# Fitting a minibinder to ribonuclease P protein

An arginine reaches out from a strand of the ribonuclease P protein component of Myxococcia, offering a partner a positive charge, hydrogen-bond donors and a long stem to lean on. This protein is our target, and the partner is a 71-residue minibinder.

Target sequence: MSAGFDKSRRILRRDEFLTTQKSGRRLHAPHLVVIVRERGDGDPPRLGLVTSKKTGNAVRRNRIRRVLREVFRLHPELFPLGCEVVIIARESCPALAFTEACAEIRAAFARRRGGDRTPRASAPSNPPGPGGAAT

Starting binder: PDYEAEVRRRYREIVAEGASEADLAEFRRRGGELLRAIAEARRRGEPSARLEDELENYLLSVFIKFVADPQ

Co-folded model of the target and the binder:
Amino acid sequence: MSAGFDKSRRILRRDEFLTTQKSGRRLHAPHLVVIVRERGDGDPPRLGLVTSKKTGNAVRRNRIRRVLREVFRLHPELFPLGCEVVIIARESCPALAFTEACAEIRAAFARRRGGDRTPRASAPSNPPGPGGAAT
Amino acid sequence: PDYEAEVRRRYREIVAEGASEADLAEFRRRGGELLRAIAEARRRGEPSARLEDELENYLLSVFIKFVADPQ
């Protein structure tokens, strides 16, 4: 019963991930893609995490997941009520520190509130494996 | 960005993950369609940002469906 990421707050089924990606808004960060879908209610947010084997070995992937879950747990103010949130670690994602992950997520959501996503040449030196092609 | 290279890379990934021939054919059709639309817009000097976003979103959906390890 640790102060962890409890099951009711997780997106677990692949079809739920796809629904969120299909109808959600895509927010870009240097090492992450954050997808937000509004459910239209006032209930707590849910979080789903996506990695791939190209991000790193199992230890690296588990560390990334742990850090992202900690951001979700410790900074609930970043995650709006009534939303499903999917965070995808880009192939280039390093072993992110907690403060780096928090900053990236905070900035991504700040851009959502601004409304205008001006394209920038933020292509990583190692393009992401999942659909986040260089922008 | 080299979208043709990204589409080829995604194709190789879903082949490696065992996608059916029907899924592969659909990917070739839709990926090709979007690549051609982007190339045409660029040739005419027209904005292609919406088409690029559409291709990126499509590649992401294919990744989640066939390649990703969601948790």

All structures and effects on binding here are computed predictions, with no laboratory measurement behind them. In each round, a script applies one or more mutations to the running best binder.

## The third helix and its tail

If A68I is made, is predicted binding stronger or weaker? Much weaker. The binder's A68 sits in the tail after helix 3, grazing target R14, V50 and T51. Isoleucine yields no reliable pose, perhaps for lack of room.

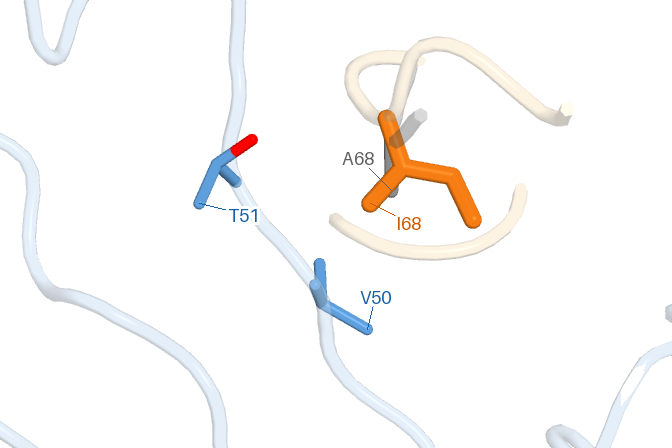
A68I beside target V50 and T51, with the old side chain gray, the new one orange and target residues blue. These views use one predicted model apiece and draw its polar contacts as dashes; the text counts only contacts that most of the models share.

Is N57D a tighter or looser binder than the running best? Looser, the model predicts. On helix 3, a hydrogen bond to target R26 becomes a salt bridge, the backbone bond to target Q21 stays, and the pose shifts. These contacts don't explain the loss.

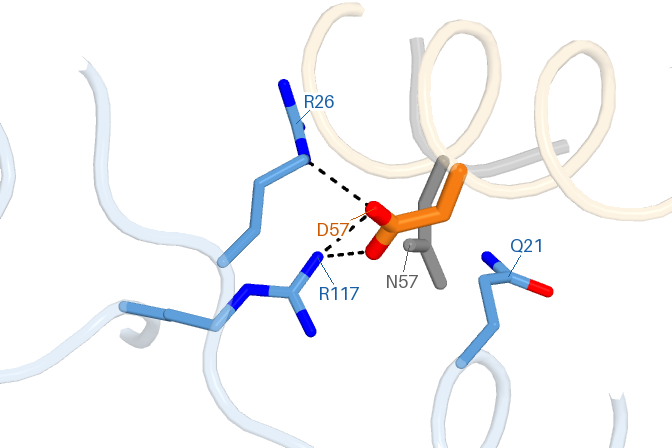
N57D with target Q21 and R26.

Are L60F and D69N good or bad news? Very bad news for predicted binding. The binder's L60 rests against target Q21 and I88, and its D69 pairs with target R65. The variant cannot be placed confidently, and either added bulk or lost charge could be responsible.

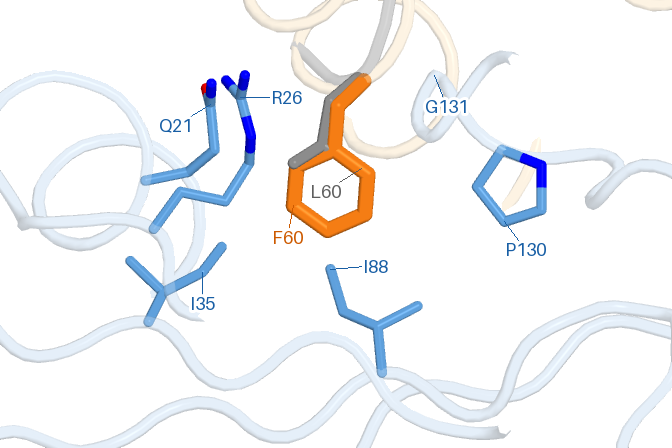
L60F laid onto the earlier pose, near target Q21 and I88.

Is binding preserved, improved or reduced after E56Q and I64L? Sharply reduced in the prediction, with no dependable pose. E56Q removes a charge that pairs with target R26, while I64L reshapes a side chain nestled against target L18 and Q21.

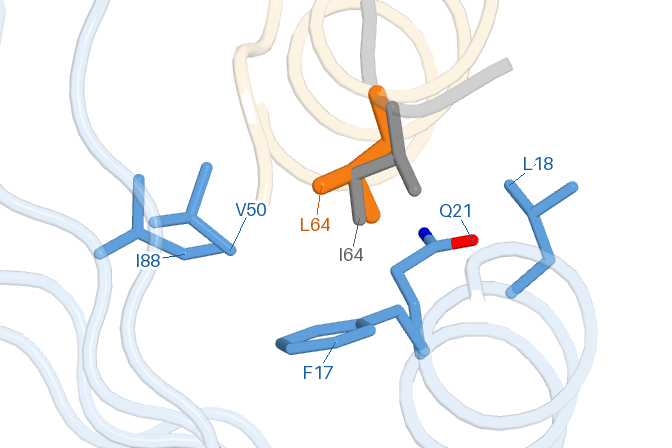
I64L near target F17, L18 and Q21.

Where does a variant with E6A, F63Y and P70L land? Above the running best in predicted binding, so all three carry forward. Y63 keeps its ring on target V50, meets target P130 and hydrogen-bonds to the target's S52 backbone. L70 adds target V50 to proline's contacts with target R14 and F17, plausibly burying more greasy surface. Position 6 has no lasting contact either way, and the binder's E13 loses its salt bridge to target K54. No single mutation can claim the gain.

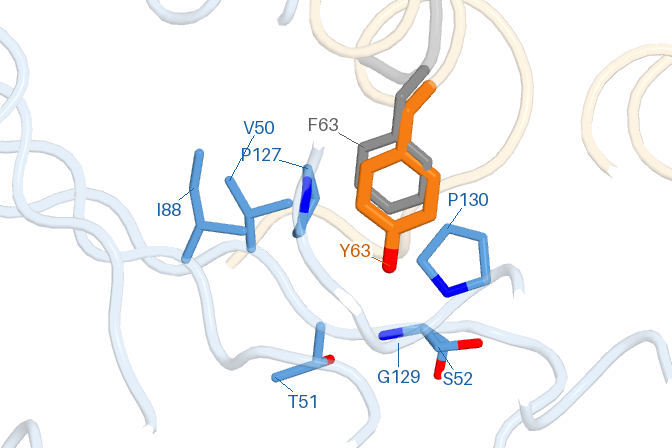
F63Y with target V50, S52 and P130.

Do R10M, N57D and D69E help or hurt? They hurt predicted binding. The longer E69 pairs with target R61 as well as R65, D57 again pairs with target R26, and position 10 stays uninvolved. N57D has already lost alone, so it may be the drag here.

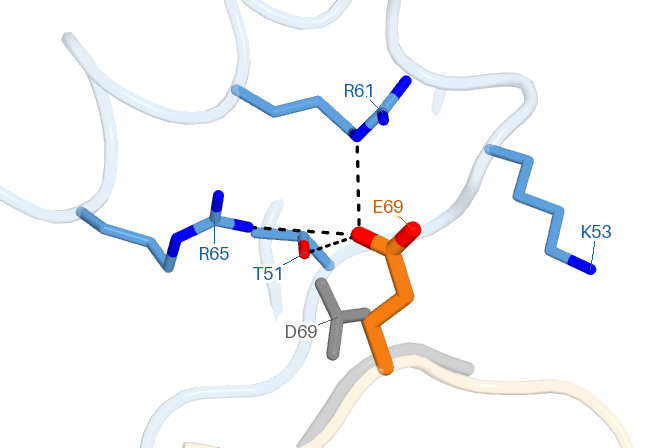
D69E with target T51, R61 and R65.

Would L60I make a stronger or weaker binder? Stronger, by prediction, and it joins the running best. The side chain keeps target Q21 but leaves target I88 as the pose shifts. Branching nearer the backbone may fit better, though the contacts show no clear reason.

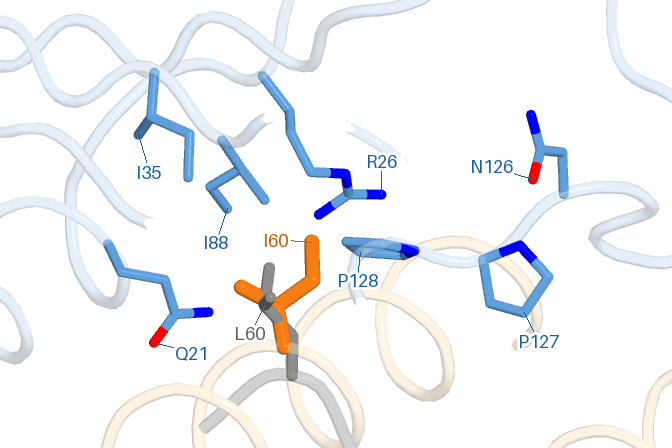
L60I near target Q21 and I88.

With R9K, A68E and D69Y, is binding tighter or looser? Far looser in the model. K9 and E68 gain salt bridges to target E91 and K53, respectively, while the binder's E17 loses its own to that lysine. Y69 gives up pairing with target R65 to lie along target T51 through K53 and R61. Crowding in the tail may outweigh the new charge pairs.

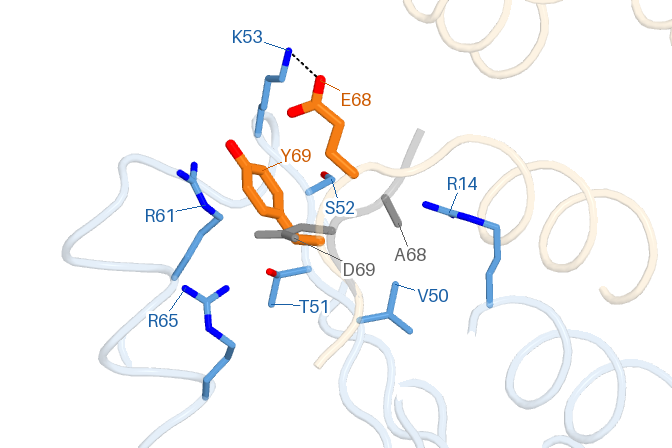
D69Y and A68E with target T51, K53, R61 and R65.

Is I60V good or bad news? Bad news: predicted binding suffers. Valine still meets target Q21 and adds target P128, but with one carbon fewer it may fill the space less well.

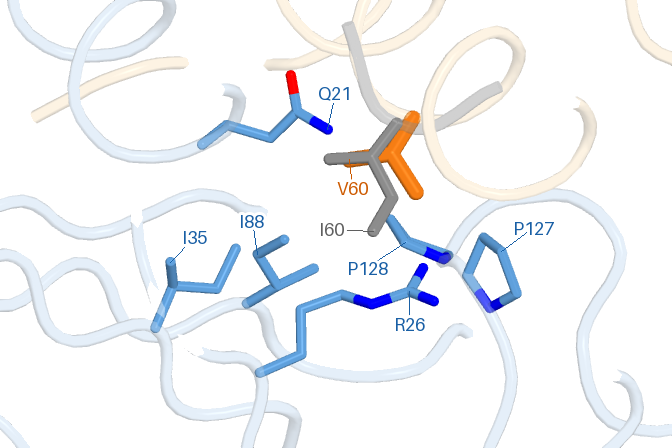
I60V near target Q21 and P128.

Do Y3W, R42W and Y63I preserve, improve or reduce binding? They greatly reduce it, as modelled. Positions 3 and 42 make no consistent contact before or after. I63 only brushes target V50 and loses the bond to target S52, suggesting that the ring is missed.

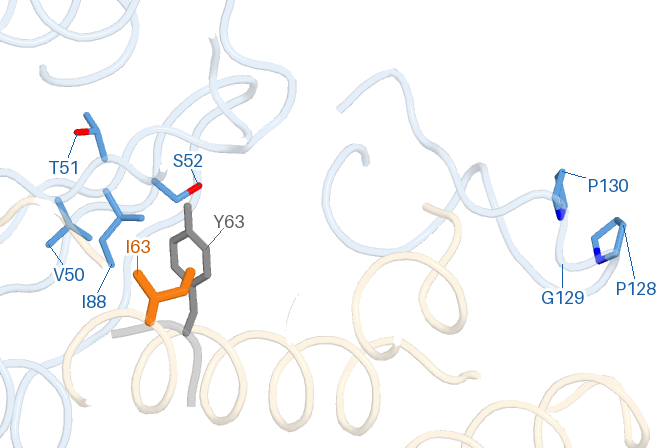
Y63I with target V50 and S52.

Where do A16L, E17L and Q71L put the design? Far below the running best in predicted binding. Position 16 remains off the interface, and L17 forfeits the salt bridge to target K53. At the binder's tip, L71 keeps its backbone bond to target L49 but loses the hydrogen bond to target R69. Either polar loss could matter.

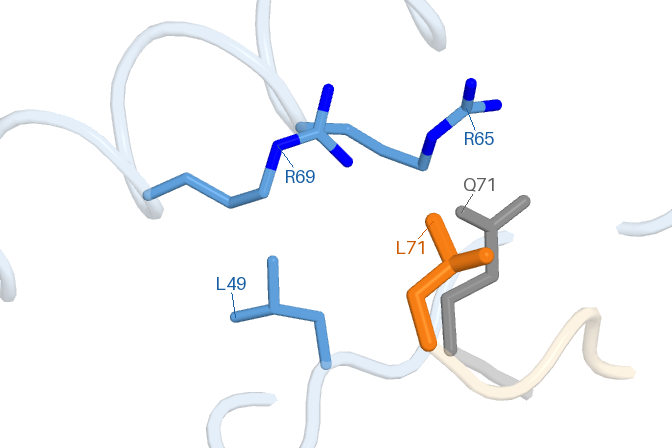
Q71L with target L49, R65 and R69.

Do D69L and L70V help or hurt? Neither: predicted binding is comparable, and the running best stays. L69 loses the salt bridge to target R65 but lies against target K53 and R61 and keeps its backbone bond to target T51. V70 lets go of target V50, while the binder's Q71 gains a bond to target R65. The charge at 69 looks dispensable in this combination.

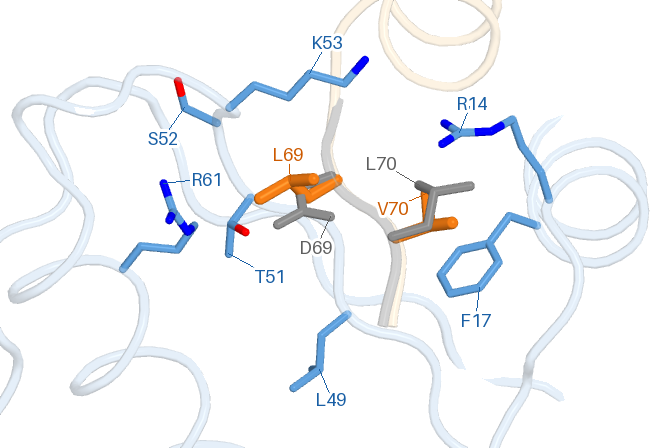
D69L and L70V with target R14, F17, K53 and R61.

## The first helix alongside the third

Would R9S and E13D make a stronger or weaker binder? Stronger in the prediction, and both are kept. On helix 1, R9 and E13 only skim the target's C-terminal stretch. In the shifted pose, D13 forms a salt bridge with target K54, which S9 grazes. The binder's D69 now pairs with target R61, and its Y63 bonds to the side chain of target S52 instead of the backbone. Shorter side chains may let the helix settle, although the link from binder E17 to target K53 is among those lost.

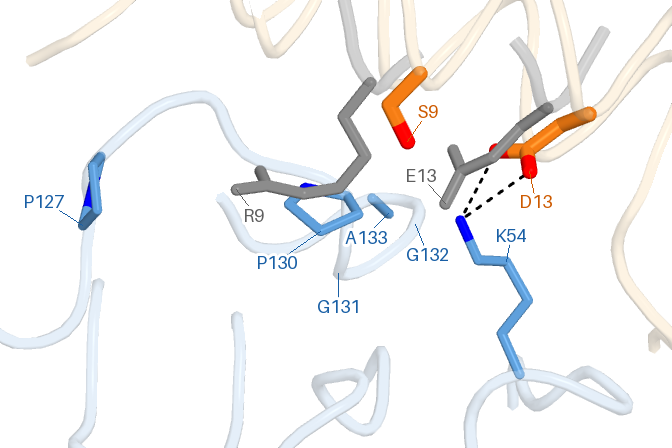
R9S and E13D near target K54, P127 and G132.

Is Y63Q tighter or looser than the running best? Much looser, as computed. Glutamine makes only glancing contact with target V50, S52 and I88. A polar tip apparently cannot replace tyrosine's broad ring.

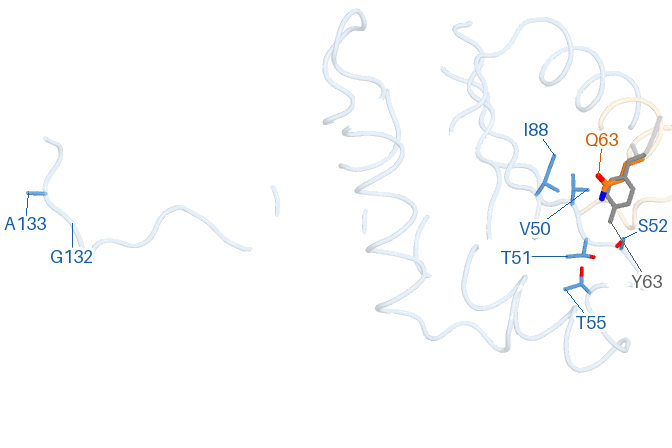
Y63Q with target V50, S52 and I88.

Are D13Y and Q71V good or bad news? Bad news: predicted binding falls steeply. Y13 trades the salt bridge with target K54 for contact with target P130. V71 holds the backbone bond to target L49 but drops the bond to target R69. Again, two basic residues lose polar partners.

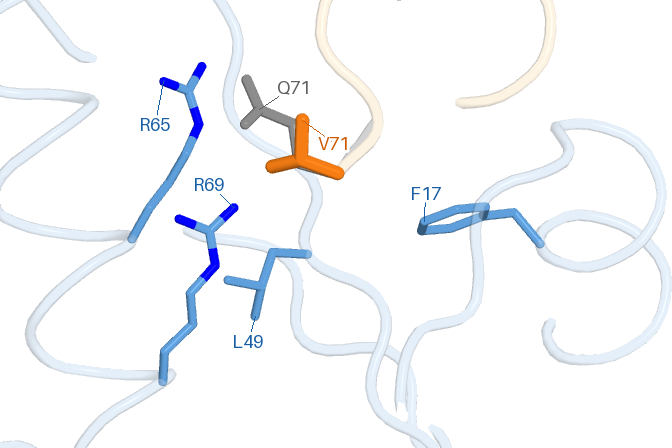
Q71V with target L49, R65 and R69.

Is binding preserved, improved or reduced after I64V? Greatly reduced, the model says. Valine keeps the backbone bond to target R14 and contact with target L18, but exchanges target Q21 for F17. Isoleucine's extra carbon seems important for spanning this part of the target helix.

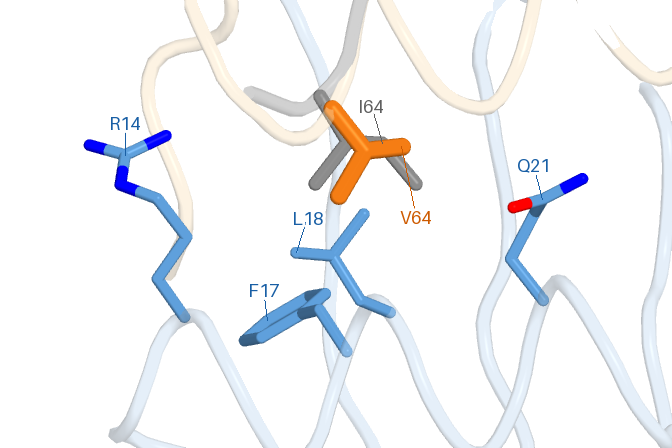
I64V with target R14, F17, L18 and Q21.

Where does the R10N, E56D and S61Q variant land? Below the running best in predicted binding. Position 10 stays disengaged, D56 retains target R26 and H28 and adds a bond to target G129, and Q61 settles against target Q21. The binder's I60 leaves that glutamine as the pose shifts, which may be the cost.

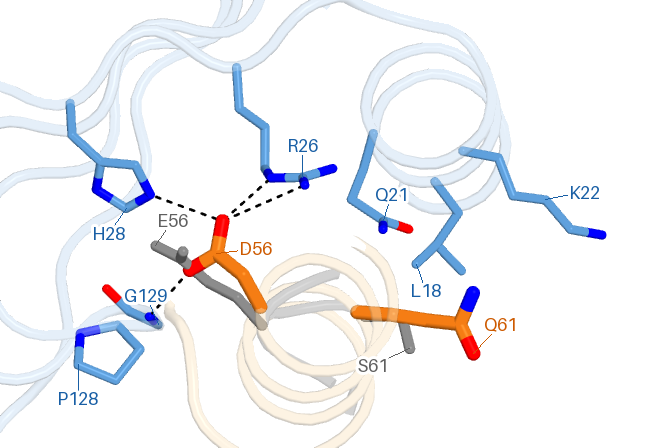
E56D and S61Q with target Q21, R26, H28 and G129.

Do A5L and D13E help or hurt? They hurt, by prediction. Position 5 hardly reaches the target either way. E13 keeps its charge yet loses target K54, and the binder's D69 loses target R61, suggesting that length matters at 13.

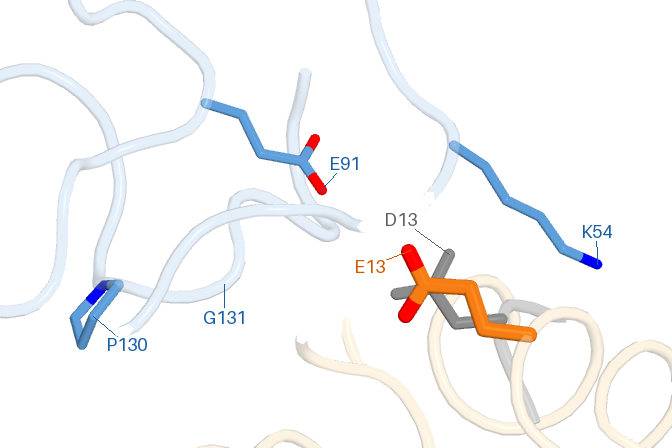
D13E near target K54 and G131.

Would R10E, N57Q and V67A make a stronger or weaker binder? Much weaker in the model. E10 meets target P130, and A67 gains a backbone bond to target R14. Q57 swaps its hydrogen bond with target R26 for one to the target's K22 backbone, a possible cause that this round cannot isolate.

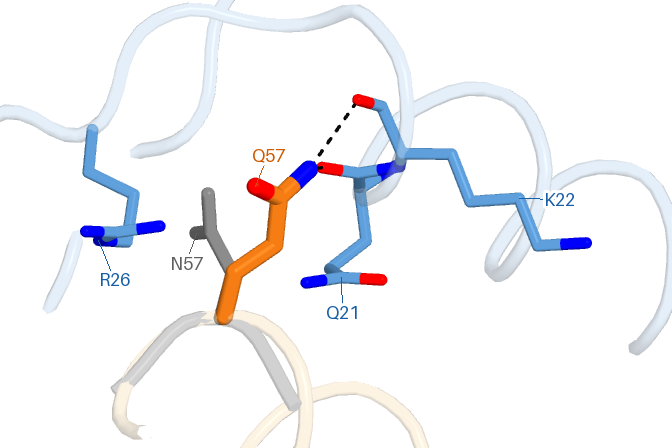
N57Q with target Q21, K22 and R26.

## The whole interface

The overall best carries E6A, R9S, E13D, L60I, F63Y and P70L. Its modelled interface is confident, and it is predicted to bind far better than the start.

Final binder: PDYEAAVRSRYRDIVAEGASEADLAEFRRRGGELLRAIAEARRRGEPSARLEDELENYLISVYIKFVADLQ

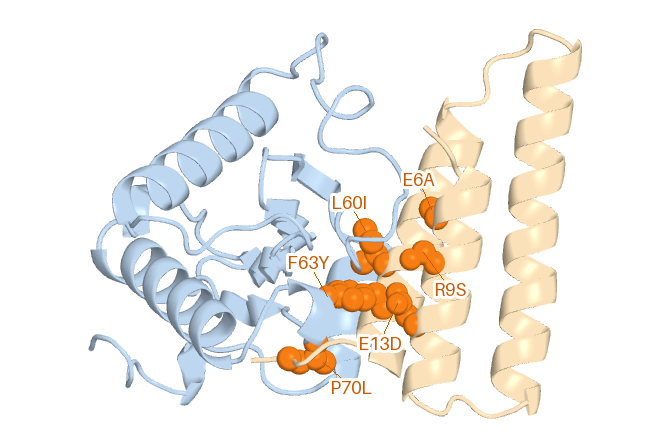
The final complex, with the target pale blue, the binder pale orange and side chains that differ from the start as orange spheres.

On binder helix 3, the predictions favor precise shapes: isoleucines at 60 and 64 against target Q21, and an aromatic ring at 63, here tyrosine, over target V50 and S52. The binder's acidic D53 and E56 and neutral N57 engage target R26. On helix 1, they favor aspartate at 13 for target K54, together with serine at 9.

The favored tail bonds backbone to backbone with target T51 and L49. It keeps a small alanine at 68, leucine at 70 against target F17 and V50, and glutamine at 71 for target R69, with some latitude at 69.

The predictions argue against enlarging binder position 68, trimming 60 or 64 to valine, or removing the ring at 63. Even on this basic surface, they do not reliably reward an extra salt bridge.